# Nanobody swaps against a DUF7673 family protein

A phenylalanine in a loop of the target, a DUF7673 family protein from Shimia thalassica, lay against CDR1, CDR3 and framework side chains of the starting nanobody. Nearby, a helical stretch of the target rich in acidic residues met all three CDRs.

Target sequence: MSKRTLMNNLNLEKISHRTTVQNSYDSLYEFAVRHDTPSSRVAGDVILATYNSETFKFDFHEIHSLSTVNIRAVLTILANHLKTREDAVEYLSEDQIDRLKVSRGFPAHTEFLQTGCTSEG

Starting nanobody: QVQLVESGGGLVQAGDSLRLSCAASGRTFGNLRVGWFRQAPGKERERVASISSSGSTIDYADSVKGRFTISRDNAKRTLYLQMNTLKPEDTAVYYCAALKSSRLTYWGQGTQVTVSS

Backbone model:
Amino acid sequence: MSKRTLMNNLNLEKISHRTTVQNSYDSLYEFAVRHDTPSSRVAGDVILATYNSETFKFDFHEIHSLSTVNIRAVLTILANHLKTREDAVEYLSEDQIDRLKVSRGFPAHTEFLQTGCTSEG
Amino acid sequence: QVQLVESGGGLVQAGDSLRLSCAASGRTFGNLRVGWFRQAPGKERERVASISSSGSTIDYADSVKGRFTISRDNAKRTLYLQMNTLKPEDTAVYYCAALKSSRLTYWGQGTQVTVSS
């Protein structure tokens, strides 16, 4: 296999992976917001964990309640997050994330981080 | 990664209007909550206005309500601040900010606005 052909295959794999991650976030998000079941809640919890794992946790046991398609999507977004450190905002908007947060009793629209304004020293 | 560049600052007289722009780089601009902040000499940086990713939720500081209007154009990756009825106390460096996550904010380098009496 030539060096040019290998580089083309790697580029195609990168594009295919990003699309697969995007589709997985979109599918899980739609499932999470269109339903109010333990399955739909754990789908949203996984999304939120990839947004902020310090605050949002998911019940691994509840993953068993997902369809095979949704389990594959969960594994895709978790693997991408652990490999790339991309969080959910790379694929979903803050408004979509806020919808998930509000449905779980968290406030929408976290404040901008203000480290304290510089005063004259 | 998001890079932000402000423009449109300048010297104006009290009562004048001025429009600030913030050009954003990166494909995720449309996903982010963004806003304007300002810092006057010897003062803490303060929030002026913020707008959600879709534009559906907008907040203003009390000191600018009714005078300033925040807006965004996601197709052009641009954030705007229309400042009307400017006062000397509006004199500050104005910063564009983008909230990447609950833990990380990106800041521009700022543009100077000076309002003379």

Every structure and every effect on binding described here was computed, not measured. Numbering runs sequentially along each chain and follows no antibody scheme. Residues belong to the binder unless marked as the target's, and each mutant was compared with the working design, the best one up to that point.

## 1. N31L + L99E

N31 in CDR1 hydrogen-bonded to the backbone of target V89 and lay against target L92 and S93, while L99 in CDR3 rested on target F112. This variant was predicted to be a far weaker binder than the starting design. It could not be placed reliably on the target, and the two swaps could not be judged separately.

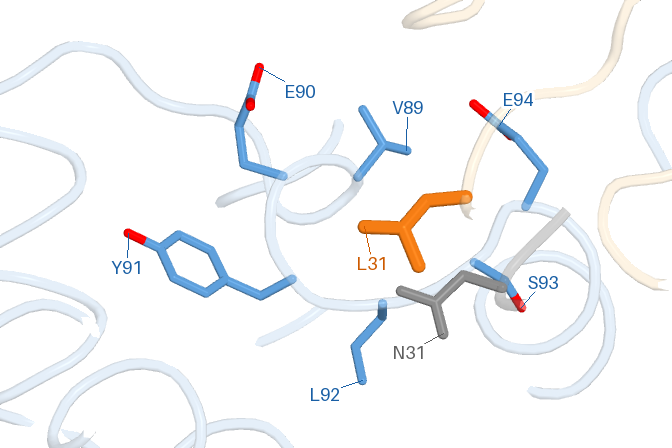
N31L beside target V89 to E94, with the old side chain gray, the new one orange and target residues blue. Dashes in these pictures mark polar contacts in a single prediction; only those that persist from model to model count as bonds in the text.

## 2. N31L + T105V

The same swap at N31 was paired with one at T105 in CDR3, which hydrogen-bonded to the backbone of target L113. The modelled outcome was a greatly destabilized complex. No dependable structure emerged, though the repeat cast suspicion on N31L.

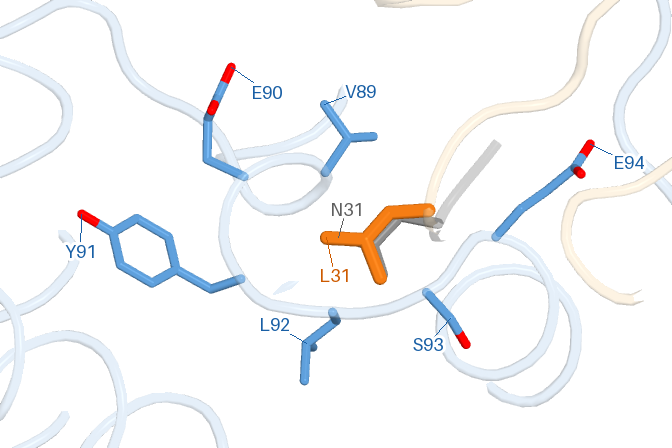
N31L with target V89, L92, S93 and E94.

## 3. R27G + L99Y

R27 in CDR1 formed a salt bridge with target E90 and lay against the like-charged target R18, and L99 touched target F112. The prediction was a worse binder. Its placement was uncertain, so neither glycine's flexibility nor tyrosine's bulk could be singled out.

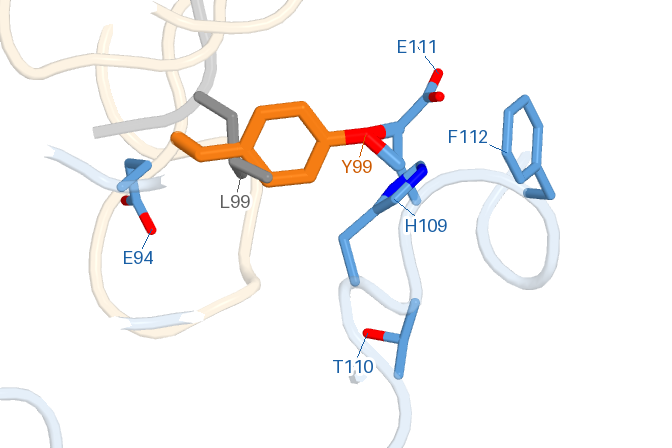
L99Y near target E94 and H109 to F112.

## 4. N31L

Only N31, with its hydrogen bond to the backbone of target V89, was modified. Predicted affinity fell steeply. There was no reliable model to inspect, but leucine has no side-chain amide to make that bond, a plausible cause. This swap alone could account for mutants 1 and 2, and the starting sequence remained the working design.

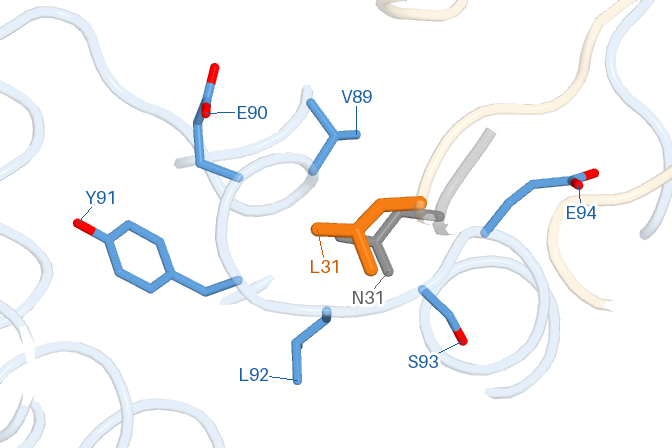
N31L alongside the target segment from V89 to E94.

## 5. S102D + T105V

In CDR3, S102 hydrogen-bonded to target N52 and touched target T110, while T105 bonded to the backbone of target L113. Together the swaps tightened predicted binding, and both entered the working design.

D102 made a salt bridge with target K101 and hydrogen bonds to target Y51 and T110, despite the nearby negative charge of target E94. V105 only grazed the target's C-terminal end. Elsewhere, S101 settled against target Y51, and S50 gained contact with target F112 as A97 lost it. The aspartate's polar network was a likely contributor, although neither swap was tried alone.

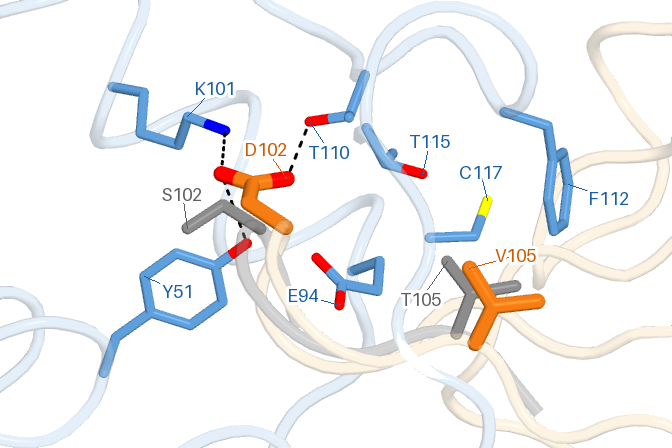
S102D + T105V with target Y51, E94, K101, T110 and F112.

## 6. V34A

V34 in CDR1 made only glancing contact with target F112. The alanine variant was computed to be a stronger binder and became the working design. A34 was just as marginal a contact, and D102 lost part of its hold on target Y51, so the contacts did not explain the gain. A smaller side chain may have let its neighbours settle more comfortably.

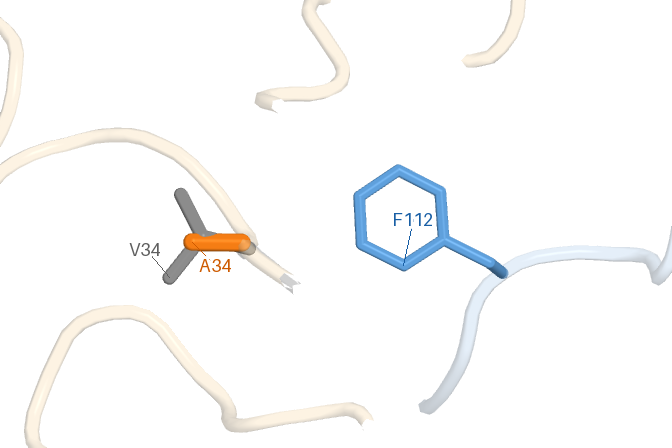
V34A next to target F112.

## 7. N31S + L99R

N31 held the backbone of target V89, and L99 leaned on target F112. Swapping both severely destabilized the modelled complex and left no trustworthy structure. Serine may be too short for asparagine's hydrogen bond, and arginine may fit poorly at position 99, but their effects were not separated.

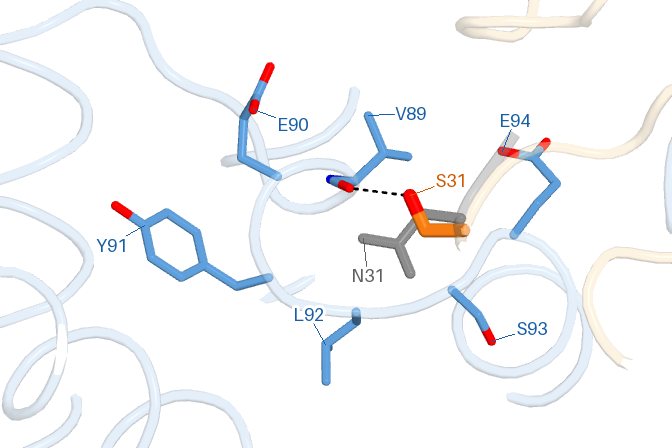
N31S facing target V89 to E94.

## 8. N31S + K100R

This time N31 was swapped along with K100 in CDR3, which lay against target V89 and paired with target E90. The result was a far worse predicted binder, with no reliable placement. Since arginine keeps the positive charge, the recurring N31S was the likelier cause, though K100R was not cleared.

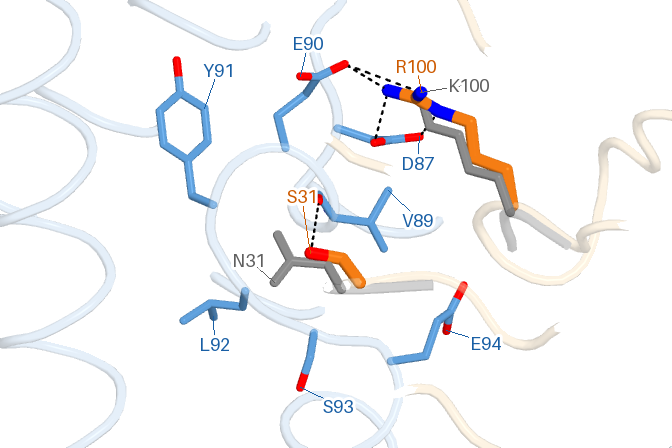
N31S + K100R with target D87 and V89 to E94.

## 9. L99E

L99, a nonpolar contact for target F112, was swapped on its own. Computed affinity rose, and the swap was carried forward.

E99 still lay against target F112, and it added a hydrogen bond to target H109 and both packing and a backbone bond with target L113. Glutamate probably suited this loop because its carbon stem covered the ring while its carboxylate reached polar partners. The loss in mutant 1 therefore appeared to come from N31L.

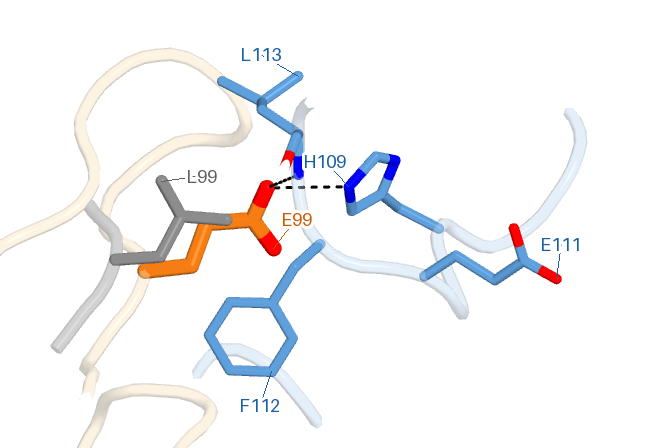
L99E among target H109, E111, F112 and L113.

## 10. L104R

L104 in CDR3 touched target S119. Arginine in its place roughly preserved predicted binding and was not adopted. R104 found no lasting partner, suggesting that the leucine's contact was worth little.

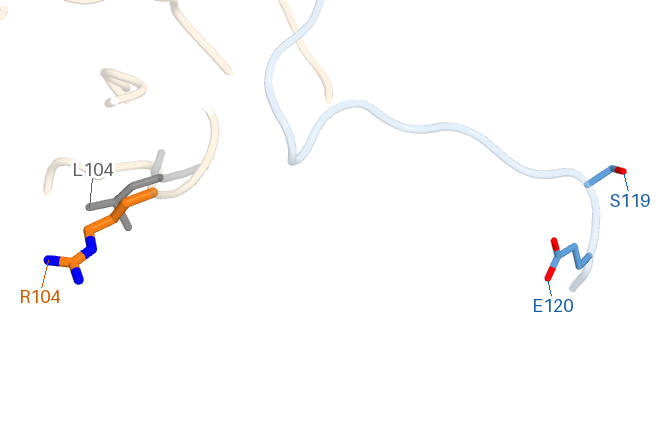
L104R near target S119 and E120.

## 11. N31L

In the updated working design, N31 still bonded to the backbone of target V89. The leucine variant was predicted to be a weaker binder. L31 lay against target Y91, L92 and S93 and kept its main-chain bond to target E94, but the bond to target V89 was gone, as was L32's contact there. Nonpolar packing apparently could not replace what the amide supplied.

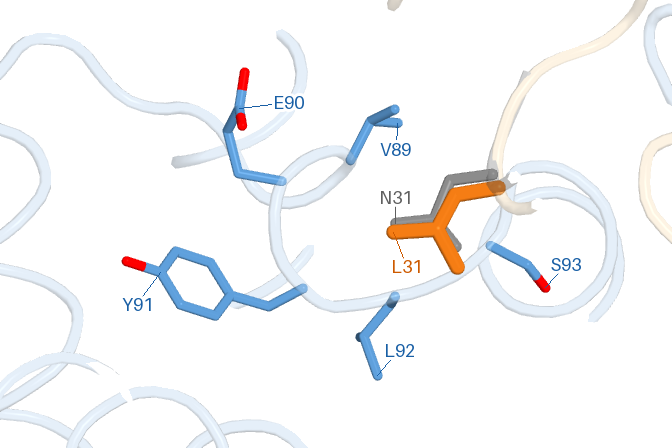
N31L against target V89 to S93.

## 12. R27K + A98V

R27 now paired with target E86 while still pressing against target R18, and A98 in CDR3 scarcely reached target F112. The swaps stabilized the modelled complex, and both were kept.

K27 had no persistent target contact and V98 remained marginal, but R33 gained a hydrogen bond to target H109 and packing against target F112. Relief of repulsion between the arginines or better support beneath CDR3 might have been responsible; neither swap was isolated.

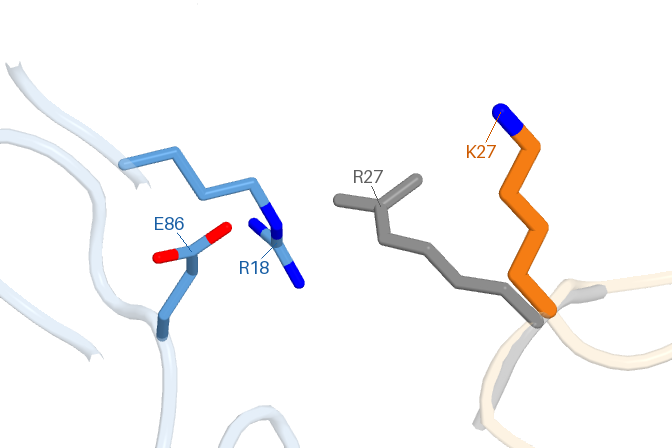
R27K with target R18 and E86.

## 13. S52K + S54K

In CDR2, S52 only brushed target D95, whereas S54 hydrogen-bonded to it through both backbone and hydroxyl. The double swap gave a worse predicted binder. Neither lysine formed a salt bridge, and K54 kept the backbone bond but lost the side-chain one. The short hydroxyl seemed to suit this aspartate better than a long, flexible cation.

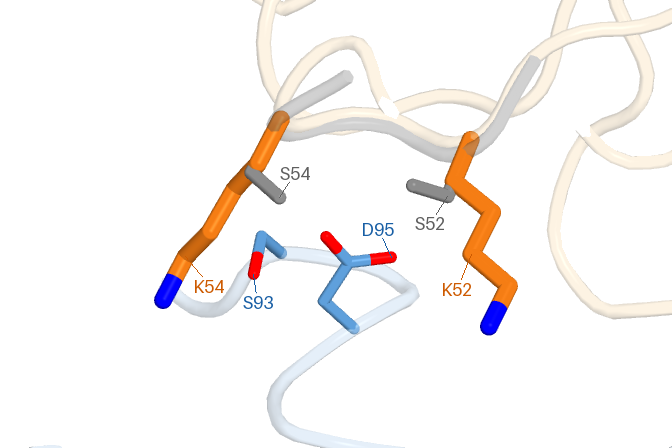
S52K + S54K near target S93 and D95.

## 14. S101L + V105S

S101 in CDR3 hydrogen-bonded to target Y51, N52, D87 and E94, and V105 now nestled against target F112, L113 and T118. With both modified, expected affinity fell sharply. L101 touched target Y51 and D87 without any hydrogen bonds, and S105 had no stable contact. The lost polar network, the lost hydrophobic packing or both could explain the drop.

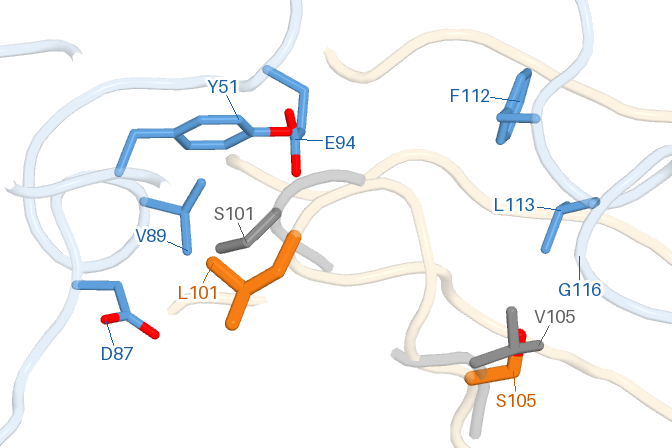
S101L + V105S with target Y51, D87, E94, F112 and L113.

## 15. E99K

E99 bonded to target H109 and the backbone of target L113. Reversing its charge greatly loosened predicted binding. K99 still touched target F112 but exchanged those bonds for one to the backbone of target E111, and S101 lost its bonds to target N52 and D87. The carboxylate probably helped hold CDR3 in position.

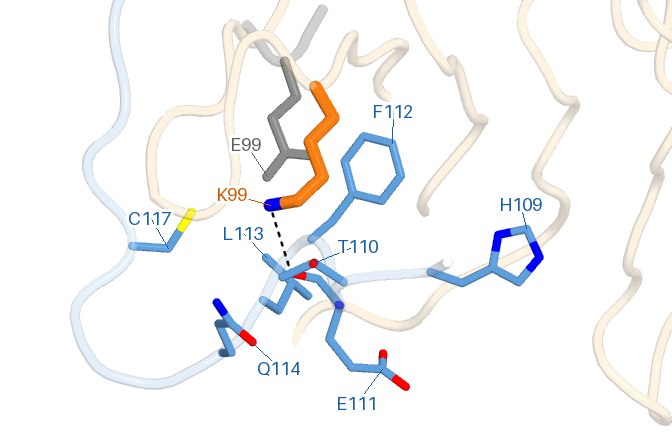
E99K beside target H109 to Q114.

## 16. T28A + S54K

T28 in CDR1 rested on target E90, and S54 bonded to target D95. This variant was modelled as a weaker binder. A28 kept its contact, while K54 again lacked the side-chain hydrogen bond. That pointed to S54K, although it was never tested alone.

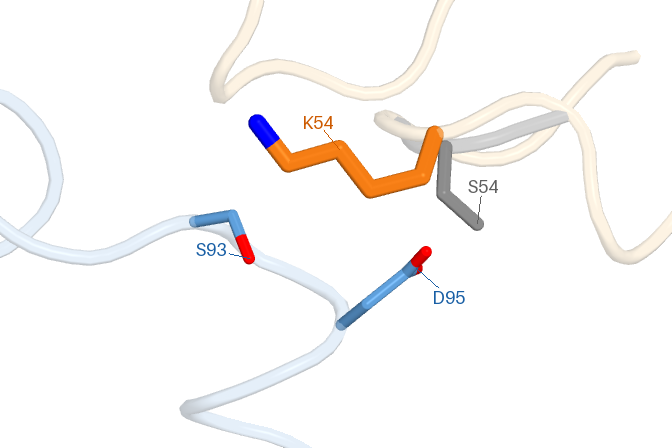
S54K with target S93 and D95.

## 17. A34L

A34 lay at the fringe of target F112. Leucine here strongly destabilized the computed complex. L34 made no lasting target contact, the nanobody shifted, and R33 and F37 both came away from target F112. New polar contacts from K100 and S101 did not compensate. With alanine also ahead of valine, the position seemed to have little room.

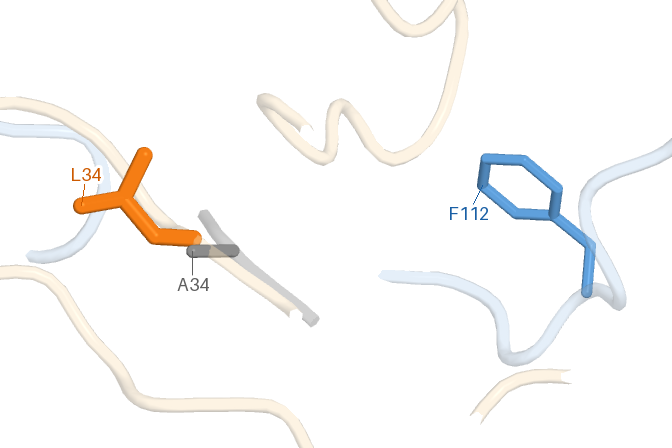
A34L next to target F112.

## 18. T28I

T28 sat against target E90. Isoleucine brought essentially no change in predicted binding and was not kept. I28 made the same contact, so the threonine hydroxyl appeared dispensable.

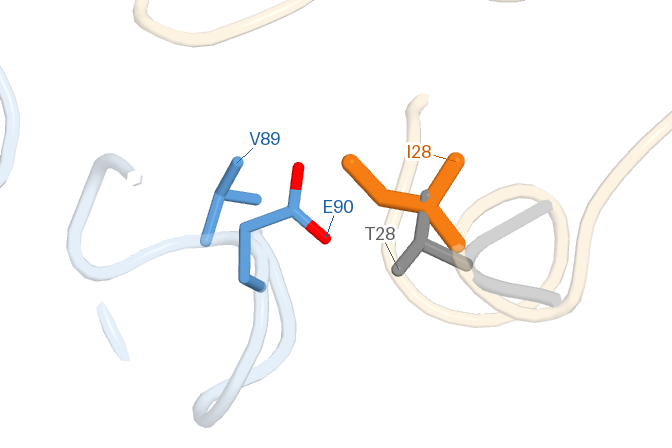
T28I near target V89 and E90.

## 19. N31H + K100N

N31 bonded to the backbone of target V89, while K100 lay against that valine and paired with target E90. When both were swapped, predicted affinity fell a long way. H31 retained the asparagine's hydrogen bonds, but N100 lost the salt bridge and hardly reached the target. Losing the lysine was the more visible explanation, though histidine's bulk may also have mattered.

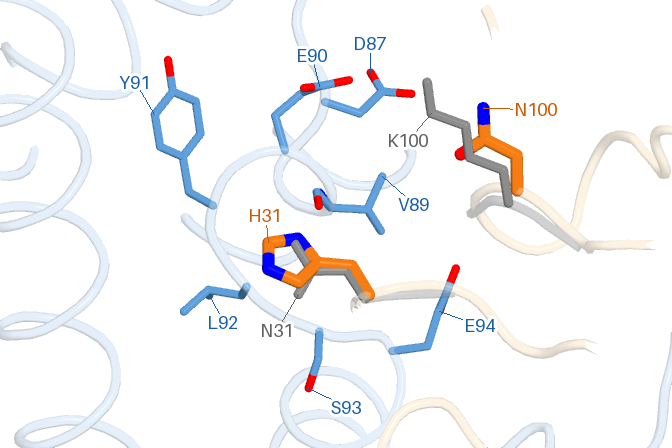
N31H + K100N with target D87 and V89 to E94.

## The final design

The best design overall was mutant 12, carrying R27K + V34A + A98V + L99E + S102D + T105V. It was predicted to bind far better than the starting nanobody, and its interface was modelled with confidence.

Final sequence: QVQLVESGGGLVQAGDSLRLSCAASGKTFGNLRAGWFRQAPGKERERVASISSSGSTIDYADSVKGRFTISRDNAKRTLYLQMNTLKPEDTAVYYCAVEKSDRLVYWGQGTQVTVSS

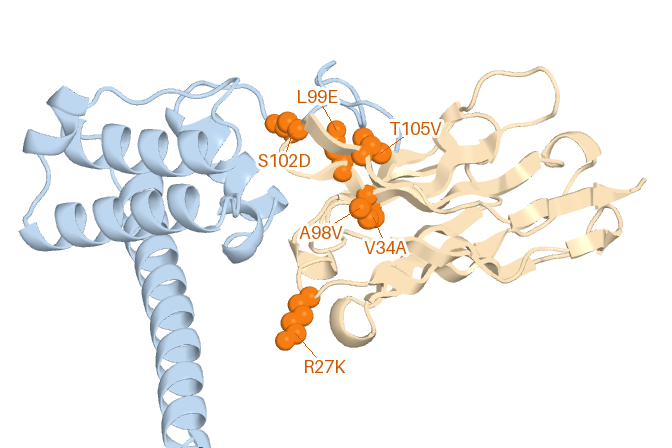
The whole final complex, with the target pale blue, the binder pale orange and side chains that differ from the start as orange spheres.

## What the target wants from a binder

At the target loop bearing H109, F112 and L113, the predictions favored nonpolar packing edged with hydrogen bonds. Binder R33, F37, A97, E99 and V105 surrounded the phenylalanine, and glutamate at 99 did better than leucine and far better than lysine. Position 34 was best kept small, with alanine preferred to valine or leucine.

Along the target's helical stretch and around its Y51, the predictions favored well-placed polar side chains. These were asparagine at 31 for the backbone of target V89, serines at 53 and 54 for target D95, lysine at 100 for target E90, serine at 101 for target Y51 and D87, and aspartate at 102 for target Y51 and K101. Of these, only position 31 was tested alone, and 53 was never varied. Positions 28 and 104 tolerated isoleucine and arginine respectively, and position 27 needed no steady target contact.

The models argued against replacing hydrogen-bonding side chains with leucine, adding bulk at 34, putting positive charge at 99, and placing lysines in CDR2 simply because the facing target residue is acidic.